Scientist: The target is a response regulator from Alphaproteobacteria, or possibly one domain of it: MTDNAQSIRVLVAEDDDLLLQLLEHKLIQQGYAVTCVEDGEHALDAARADKPDLIVLDGMMPGMDGFDVLRNLKEGDDTRDIPVVMLTARVMERDIVNGLTLGAEEYLVKPFMPEELVVRIKRLIDSKVRK

The starting minibinder is: SYEEILETARKFGKKIFKEARRMRKEARRMAKEEGLTPEELKEELDYADYYEEVKLLWIILLLILIKGLDEKSAKEMVEQVKEDLKDLR

Folding the sequences together gives this model.
């Protein structure tokens, strides 16, 4: 179900190929249209060009830091309303607070089981995108 | 084929073991150069072990969900990968 009669579009920005394959598989099974990028610059470009319904964003990627990407997304008029789930590799409490302060909707600490992310994405889509 | 699937699992396994080893090396460097307490060093080494353990479970999931192996075969294949790559651990 979507507001514009097309699949829910999820952008996944993650440089771990194993995780990326698992997430893509799981999200496609949910009926989502999935776009995958492997670095922060491409994540920001894709978000601006495609305006996805939700972004999964790794905090630690080559090039632009995922938190810098999050900041740019939330400062942009055309991207600030897109819900973001942050993935982070070893999270100090400060990094979680920083991500939530910058406007991330959720965070998830790697390593995690992919189904946990799928459940969180589904909840966010039901509450944020559907409104 | 089985051999193509095993090679995929080895490729992921190799990356996992190299990164976990790098984590352990960095933890020991920090202990020497920055003075980690024994508990702090243990926490870093435990994290590297945890990272390795969960990432191997991700390989099992890939083998089952994407490559179509049953659970027993996927677990056996990961055990083979662990044995094949024991020198990287």
């Amino acid at each position: 179900m979507t507001d514009n009669a097309q699949s829910i579009r999820v952008l996944v920005a993650e440089d771990d190929d194993l995780l990326l394959q698992l997430l893509e598989h799981k999200l496609i099974q949910q009926g989502y249209a999935v776009t995958c990028v492997e670095d922060g610059e491409h994540a920001l470009d894709a978000a601006r060009a495609d305006k996805p319904d939700l972004i999964v964003l790794d905090g630690m990627m080559p090039g632009m830091d995922g938190f810098d990407v999050l900041r740019n997304l939330k400062e942009g008029d055309d991207t600030r309303d897109i819900p973001v789930v942050m993935l982070t590799a070893r999270v100090m409490e400060r990094d979680i607070v920083n991500g939530l302060t910058l406007g991330a909707e959720e965070y998830l600490v790697k390593p995690f089981m992919p189904e946990e992310l799928v459940v969180r994405i589904k909840r966010l889509i039901d509450s944020k995108v559907r409104k | 084929s089985y051999e193509e699937i095993l090679e995929t699992a080895r490729k992921f396994g190799k990356k996992i073991f190299k990164e976990a080893r790098r984590m352990r090396k960095e933890a020991r460097r920090m202990a020497k150069e920055e003075g980690l307490t024994p508990e702090e060093l243990k926490e870093e080494l435990d994290y590297a072990d945890y990272y390795e353990e969960v990432k191997l479970l991700w390989i099992i999931l890939l083998l089952i969900l994407i490559k179509g192996l049953d659970e027993k075969s996927a677990k056996e294949m990961v055990e083979q990968v662990k044995e094949d790559l024991k020198d990287l651990r």

Colleague: All the structures and outcomes here are computed predictions, untested by experiment.

Scientist: The first trial gives the binder valine in place of Ile59 and tyrosine in place of Ile66. Does that strengthen or weaken the complex?

Colleague: It is predicted to weaken it greatly. Ile66, on the binder's second helix, rests against the target's Gln21, Leu22 and His25. Tyrosine adds a hydrogen bond to the Gln21 backbone but loses the hydrophobic contact with Leu22, possibly a poor trade. Position 59 only grazes target Leu18 either way, though valine may share the blame. The starting design remains the baseline.

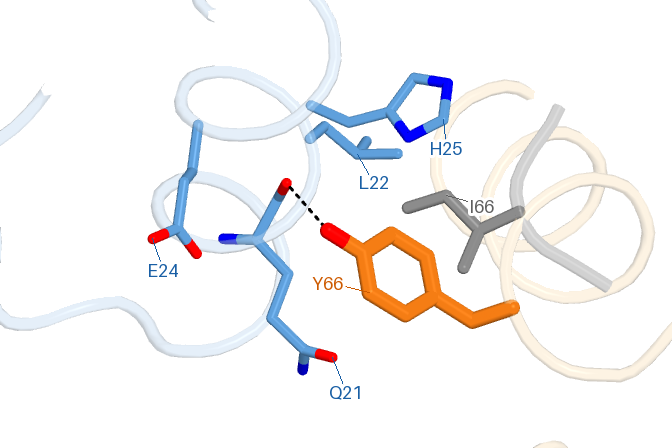
Tyrosine in place of Ile66, with the old side chain gray, the new one orange, and target Gln21, Leu22 and His25 blue. Throughout, dashed lines are the polar contacts of just the one model drawn; the text goes by what most predictions agree on, which may be fewer bonds.

Scientist: Glutamate in place of Tyr47 and lysine in place of Trp58: keep or toss?

Colleague: Toss; predicted binding worsens sharply. Tyr47 leans on target Arg90, while Trp58 covers the target's Leu18, Leu19, Leu22, Pro111 and Phe112 and hydrogen-bonds to the Phe112 backbone. A charged lysine probably suits that oily patch poorly, but the variant cannot be placed reliably, so its contacts are unknown.

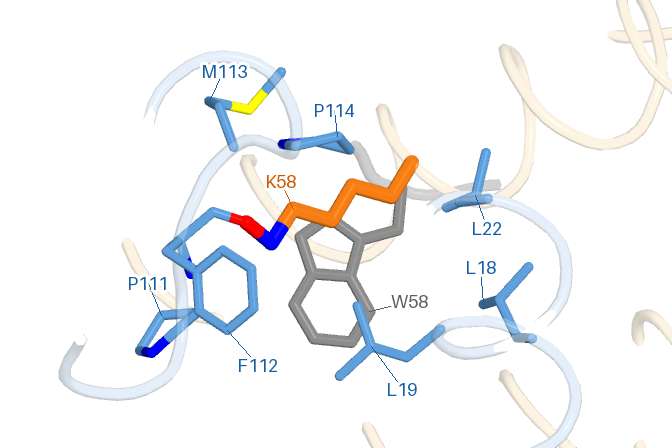
Lysine in place of Trp58, with target Leu18, Leu19, Leu22, Pro111 and Phe112.

Scientist: With leucine in place of Lys55, asparagine in place of Leu62 and arginine in place of Ile66, would the binder lose grip?

Colleague: Yes, its modelled grip loosens greatly. Leucine cannot make Lys55's salt bridge to target Asp16, and polar side chains replace the hydrophobic pair lying along target Leu18, Gln21, Leu22 and His25. Any of these could hurt, and how this variant sits is uncertain.

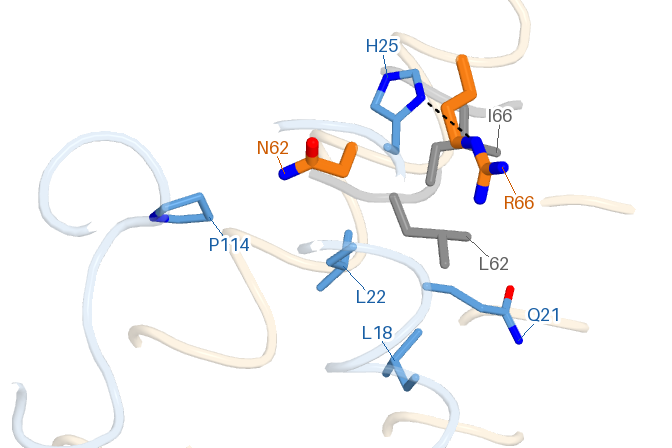
Asparagine in place of Leu62 and arginine in place of Ile66, with target Leu18, Gln21, Leu22 and His25.

Scientist: True or false: with histidine in place of Lys55, methionine in place of Ile59 and lysine in place of Leu62, it binds less tightly than the baseline.

Colleague: True, far less tightly in the prediction. No dependable arrangement emerges. Mostly neutral histidine is presumably a weaker partner for target Asp16, and lysine brings charge to where Leu62 meets target Leu18 and Gln21. Ile59 has little contact to lose.

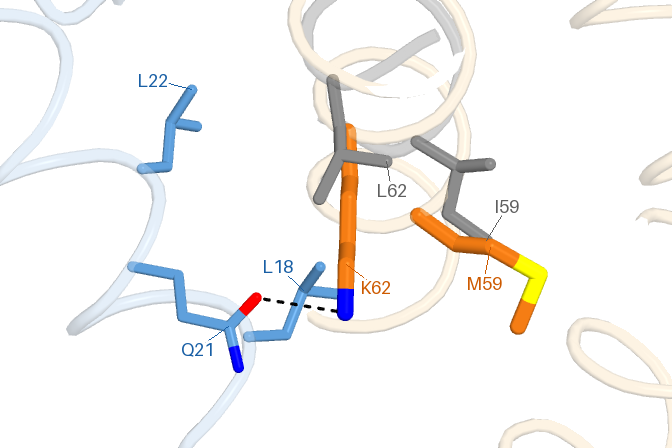
Lysine in place of Leu62 and methionine in place of Ile59, with target Leu18, Gln21 and Leu22.

Scientist: Do leucine in place of Phe12 and tyrosine in place of Leu61 strengthen or weaken the complex?

Colleague: They weaken the modelled complex substantially. Phe12, on the binder's first helix, touches target Asp17 and Leu18, whereas leucine reaches only Leu18. Tyrosine keeps Leu61's target partners, Leu22, Met113 and Pro114. Lost coverage at 12 or extra bulk at 61 might be responsible.

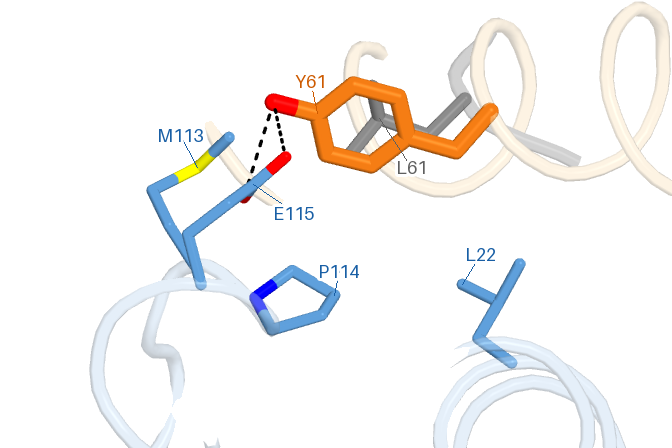
Tyrosine in place of Leu61, with target Leu22, Met113 and Pro114.

Scientist: Tryptophan in place of Ile16, methionine in place of Tyr51 and histidine in place of Lys55: keep or toss?

Colleague: Toss; computed binding worsens. Binder Ile16 just brushes target Leu18, while tryptophan lies against target Asp16 and hydrogen-bonds to it. Position 51 trades a faint touch on target Pro111 for one on Lys110. Histidine loses the salt bridge to Asp16, and the new hydrogen bond may not make up for it.

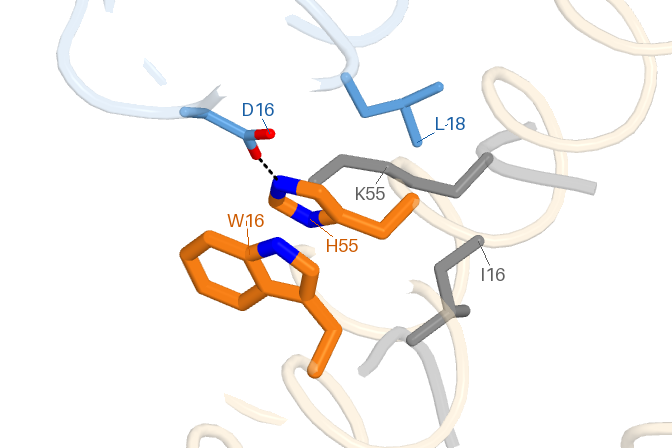
Histidine in place of Lys55 and tryptophan in place of Ile16, with target Asp16 and Leu18.

Scientist: With only phenylalanine in place of Tyr47, would the binder lose grip?

Colleague: No, its grip is expected to tighten. The ring, on the second helix, stays against target Arg90 and now meets Pro111 too. Shedding the hydroxyl probably lets it settle against the nonpolar proline. This becomes the baseline.

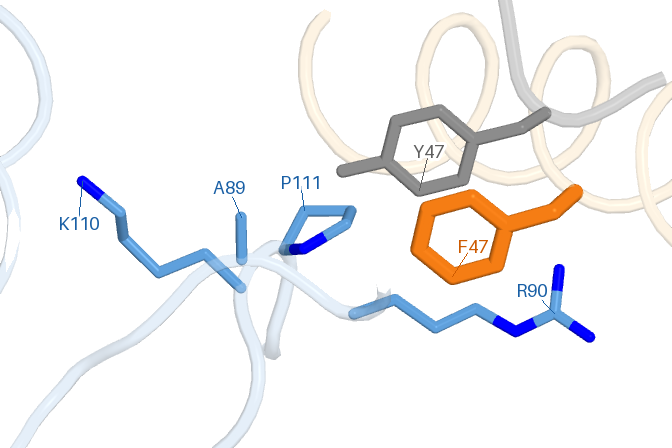
Phenylalanine in place of Tyr47, with target Arg90 and Pro111.

Scientist: True or false: arginine in place of Phe12, phenylalanine in place of Tyr51 and methionine in place of Ile59 make it bind less tightly than that baseline.

Colleague: True, predicted binding is much weaker. Arginine forms a salt bridge with target Asp17 and still touches Leu18, but position 51 eases away from target Pro111, and 59 stays marginal. An exposed charge pair may be worth less than the aromatic packing given up.

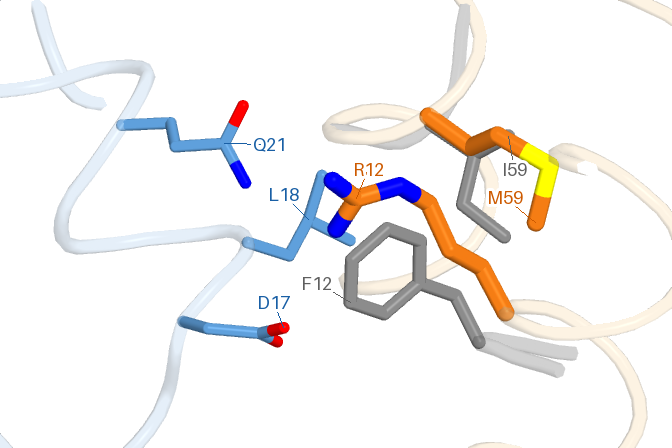
Arginine in place of Phe12 and methionine in place of Ile59, with target Asp17, Leu18 and Gln21.

Scientist: Do glutamate in place of Ile16, leucine in place of Glu43 and phenylalanine in place of Leu65 strengthen or weaken the complex?

Colleague: They weaken it, by prediction. The glutamate sits near target Asp16, where like charges probably repel, although binder Lys15 gains a salt bridge to that aspartate. Position 43 loses a faint touch on target Arg90, and 65 keeps its contact with target His25.

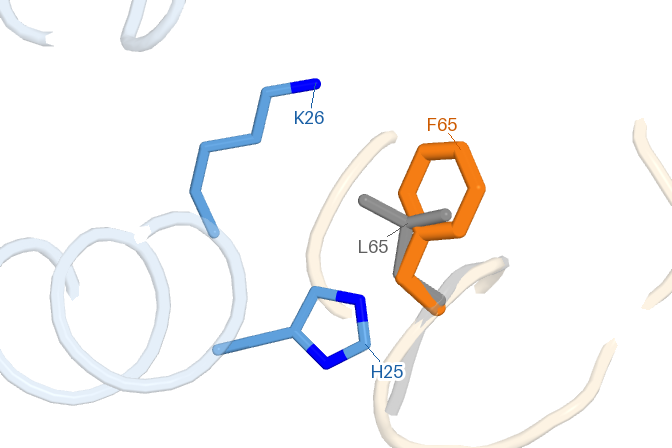
Phenylalanine in place of Leu65, with target His25 and Lys26.

Scientist: Leucine in place of Glu44, glutamine in place of Trp58 and methionine in place of Leu61: keep or toss?

Colleague: Keep; predicted binding improves, and all three enter the baseline. Position 44 gives up its salt bridge to target Arg90. Glutamine covers less than tryptophan but retains target Leu18, Leu22 and the hydrogen bond to the Phe112 backbone. Methionine reaches target Leu22, Met113 and Pro114, where leucine in the preceding baseline meets only Pro114. Perhaps a slimmer donor at 58 lets its neighbors sit closer, but the trial isolates no single substitution.

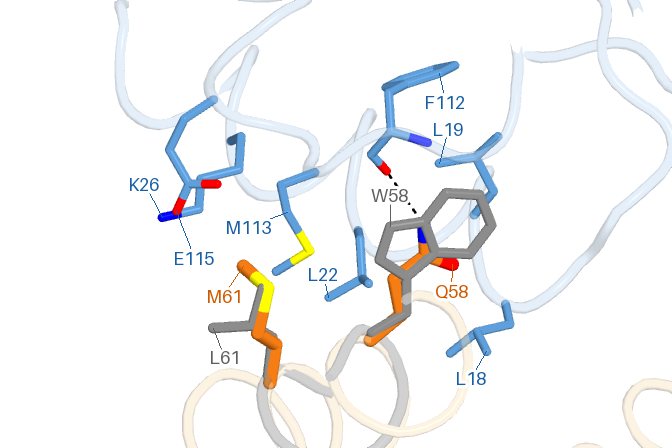
Glutamine in place of Trp58 and methionine in place of Leu61, with target Leu18, Leu22, Phe112 and Met113.

Scientist: With isoleucine in place of Phe12, phenylalanine in place of Gln58 and glutamate in place of Ile59, would it lose grip?

Colleague: Yes, its computed grip loosens severely. Its placement is unreliable, so the reasons are inferences. Phenylalanine's side chain cannot donate the hydrogen bond to target Phe112, isoleucine removes the ring lying on target Asp17 and Leu18, and glutamate puts charge near that same leucine.

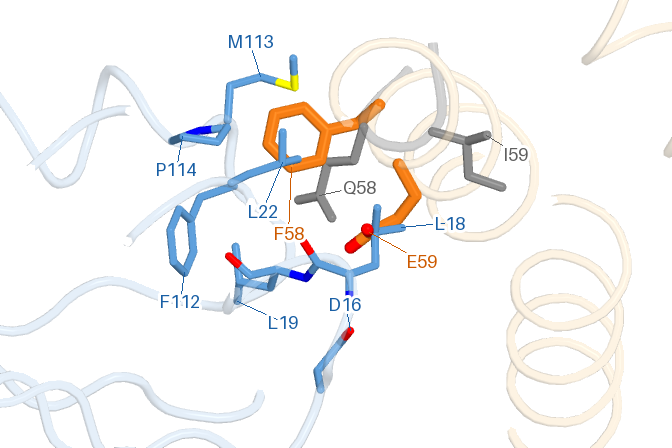
Phenylalanine in place of Gln58 and glutamate in place of Ile59, overlaid on the earlier design's pose, with target Leu18, Leu22 and Phe112.

Scientist: True or false: aspartate in place of Leu44, phenylalanine in place of Val54 and tyrosine in place of Ile66 make it bind less tightly.

Colleague: True, it is expected to bind far less tightly. Val54 fits against target Pro111 and Phe112, where a large ring may not have room. Ile66 meets target Gln21 and His25, and Leu44 has no lasting partner. The new contacts are too uncertain to settle the cause.

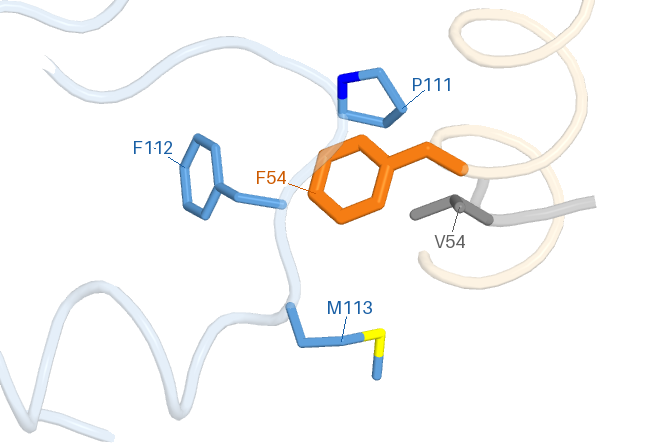
Phenylalanine in place of Val54, with target Pro111, Phe112 and Met113.

Scientist: Does serine in place of Leu65 strengthen or weaken the complex?

Colleague: Neither, to judge by the prediction. Leucine rests on target His25, and the shorter serine hardly reaches it, so that contact seems to contribute little. The baseline keeps leucine.

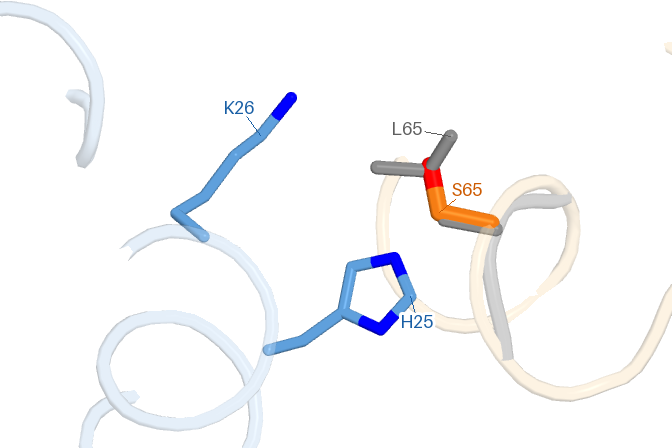
Serine in place of Leu65, with target His25 and Lys26.

Scientist: Glutamate in place of Leu57 and leucine in place of Met61: keep or toss?

Colleague: Keep; modelled binding improves, making this the baseline. Position 57 lies against target Met113 before and after. The restored Leu61 holds target Leu22 and Pro114 but lets go of Met113. These contacts do not explain the gain.

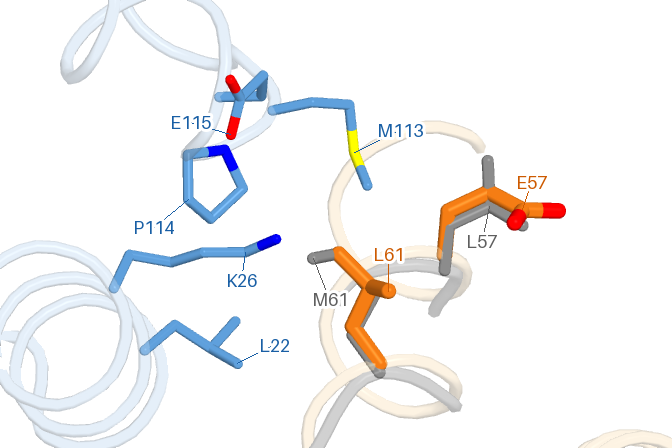
Leucine in place of Met61 and glutamate in place of Leu57, with target Leu22, Met113 and Pro114.

Scientist: With tyrosine in place of Met30, would the binder lose grip?

Colleague: No, its predicted grip stays about the same. Neither side chain at this first-helix position touches the target consistently, and methionine stays.

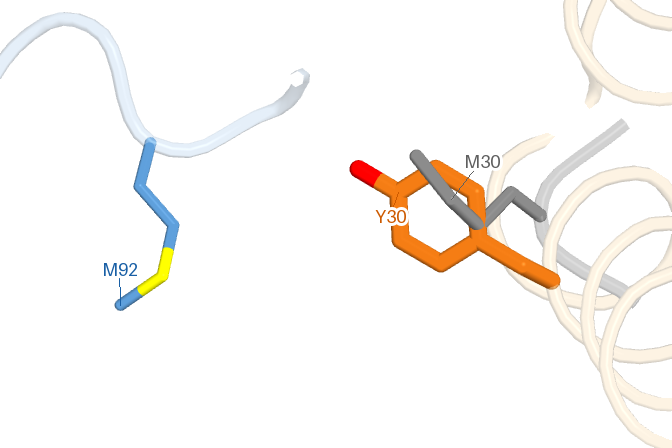
Tyrosine in place of Met30, with target Met92.

Scientist: True or false: leucine in place of Val54 and tyrosine in place of Lys55 make it bind less tightly.

Colleague: True, computed binding falls steeply. Leucine keeps valine's target partners, Pro111, Phe112 and Met113. Tyrosine gives up the salt bridge to target Asp16 and leans on Pro111, while binder Leu62 loses target Leu22. The missing charge may matter, and the added bulk may shift the helix.

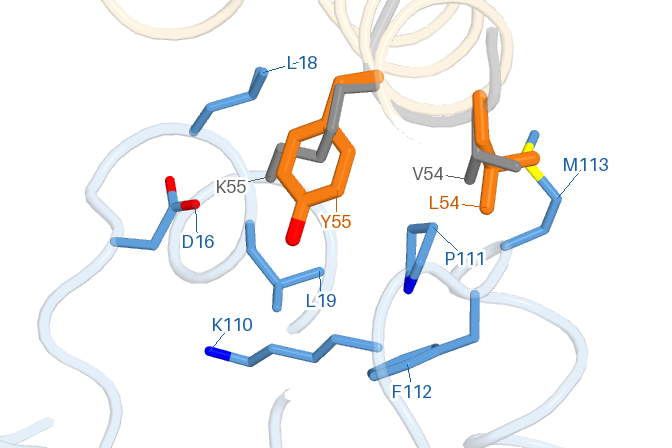
Leucine in place of Val54 and tyrosine in place of Lys55, with target Asp16, Pro111, Phe112 and Met113.

Scientist: Does valine in place of Met30 strengthen or weaken the complex?

Colleague: Neither; expected binding is roughly equal. Valine, like methionine, finds no stable contact, which suggests this position lies outside the interface. The baseline is unchanged.

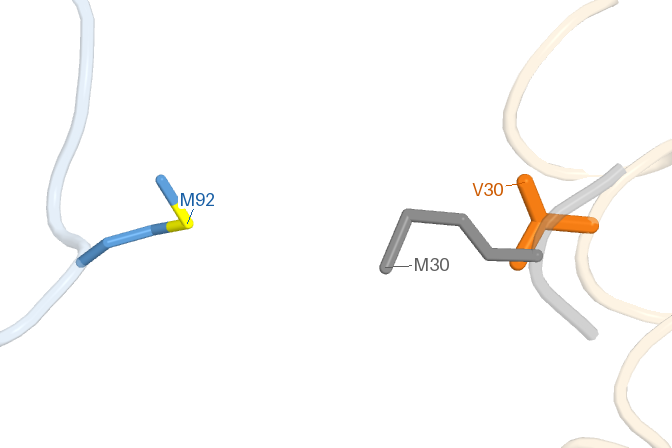
Valine in place of Met30, with target Met92.

Scientist: Which design is best overall?

Colleague: The one carrying Leu44, Phe47, Glu57 and Gln58. It is predicted to bind far better than the start, with a confidently modelled interface: SYEEILETARKFGKKIFKEARRMRKEARRMAKEEGLTPEELKELLDFADYYEEVKLEQIILLLILIKGLDEKSAKEMVEQVKEDLKDLR

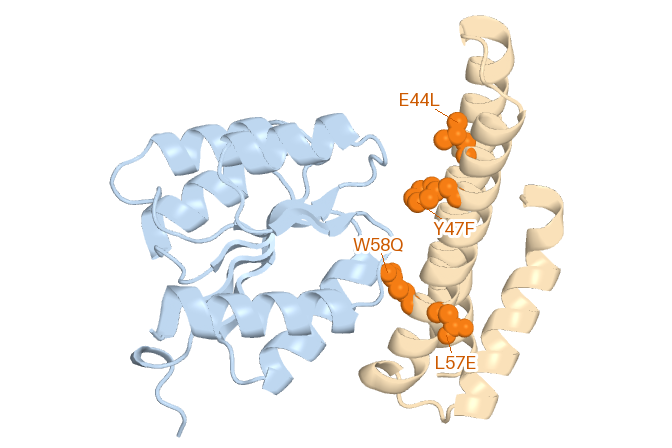
The whole final complex, with the target pale blue, the binder pale orange and side chains that differ from the start as orange spheres.

Scientist: What does this target want from a binder?

Colleague: The predictions favor a largely hydrophobic helix face spanning two target patches. Against the target's Asp17 to His25 helix, the binder sets aromatic Phe12 and aliphatic Ile59, Leu62 and Ile66. Against the target's Pro111 to Met113 loop, it sets the rings of Phe47, Tyr50 and Tyr51, a compact Val54, and Glu57. Binder Leu61 bridges both sides. Phenylalanine over tyrosine at 47 is the only gain traced to one substitution.

They also favor two polar links: lysine at 55 for target Asp16, and a neutral hydrogen-bond donor such as glutamine at 58 for the target's Phe112 backbone. Binder positions 30 and 65 appear tolerant, and the salt bridge from 44 seems dispensable.

The cautions come from combined substitutions, so each is tentative. The predictions favor designs that avoid losing Lys55 or the Phe12 ring, enlarging Val54, putting tyrosine at 61 or 66, placing an acid beside target Asp16, or adding charge at binder positions 58, 59, 62 or 66.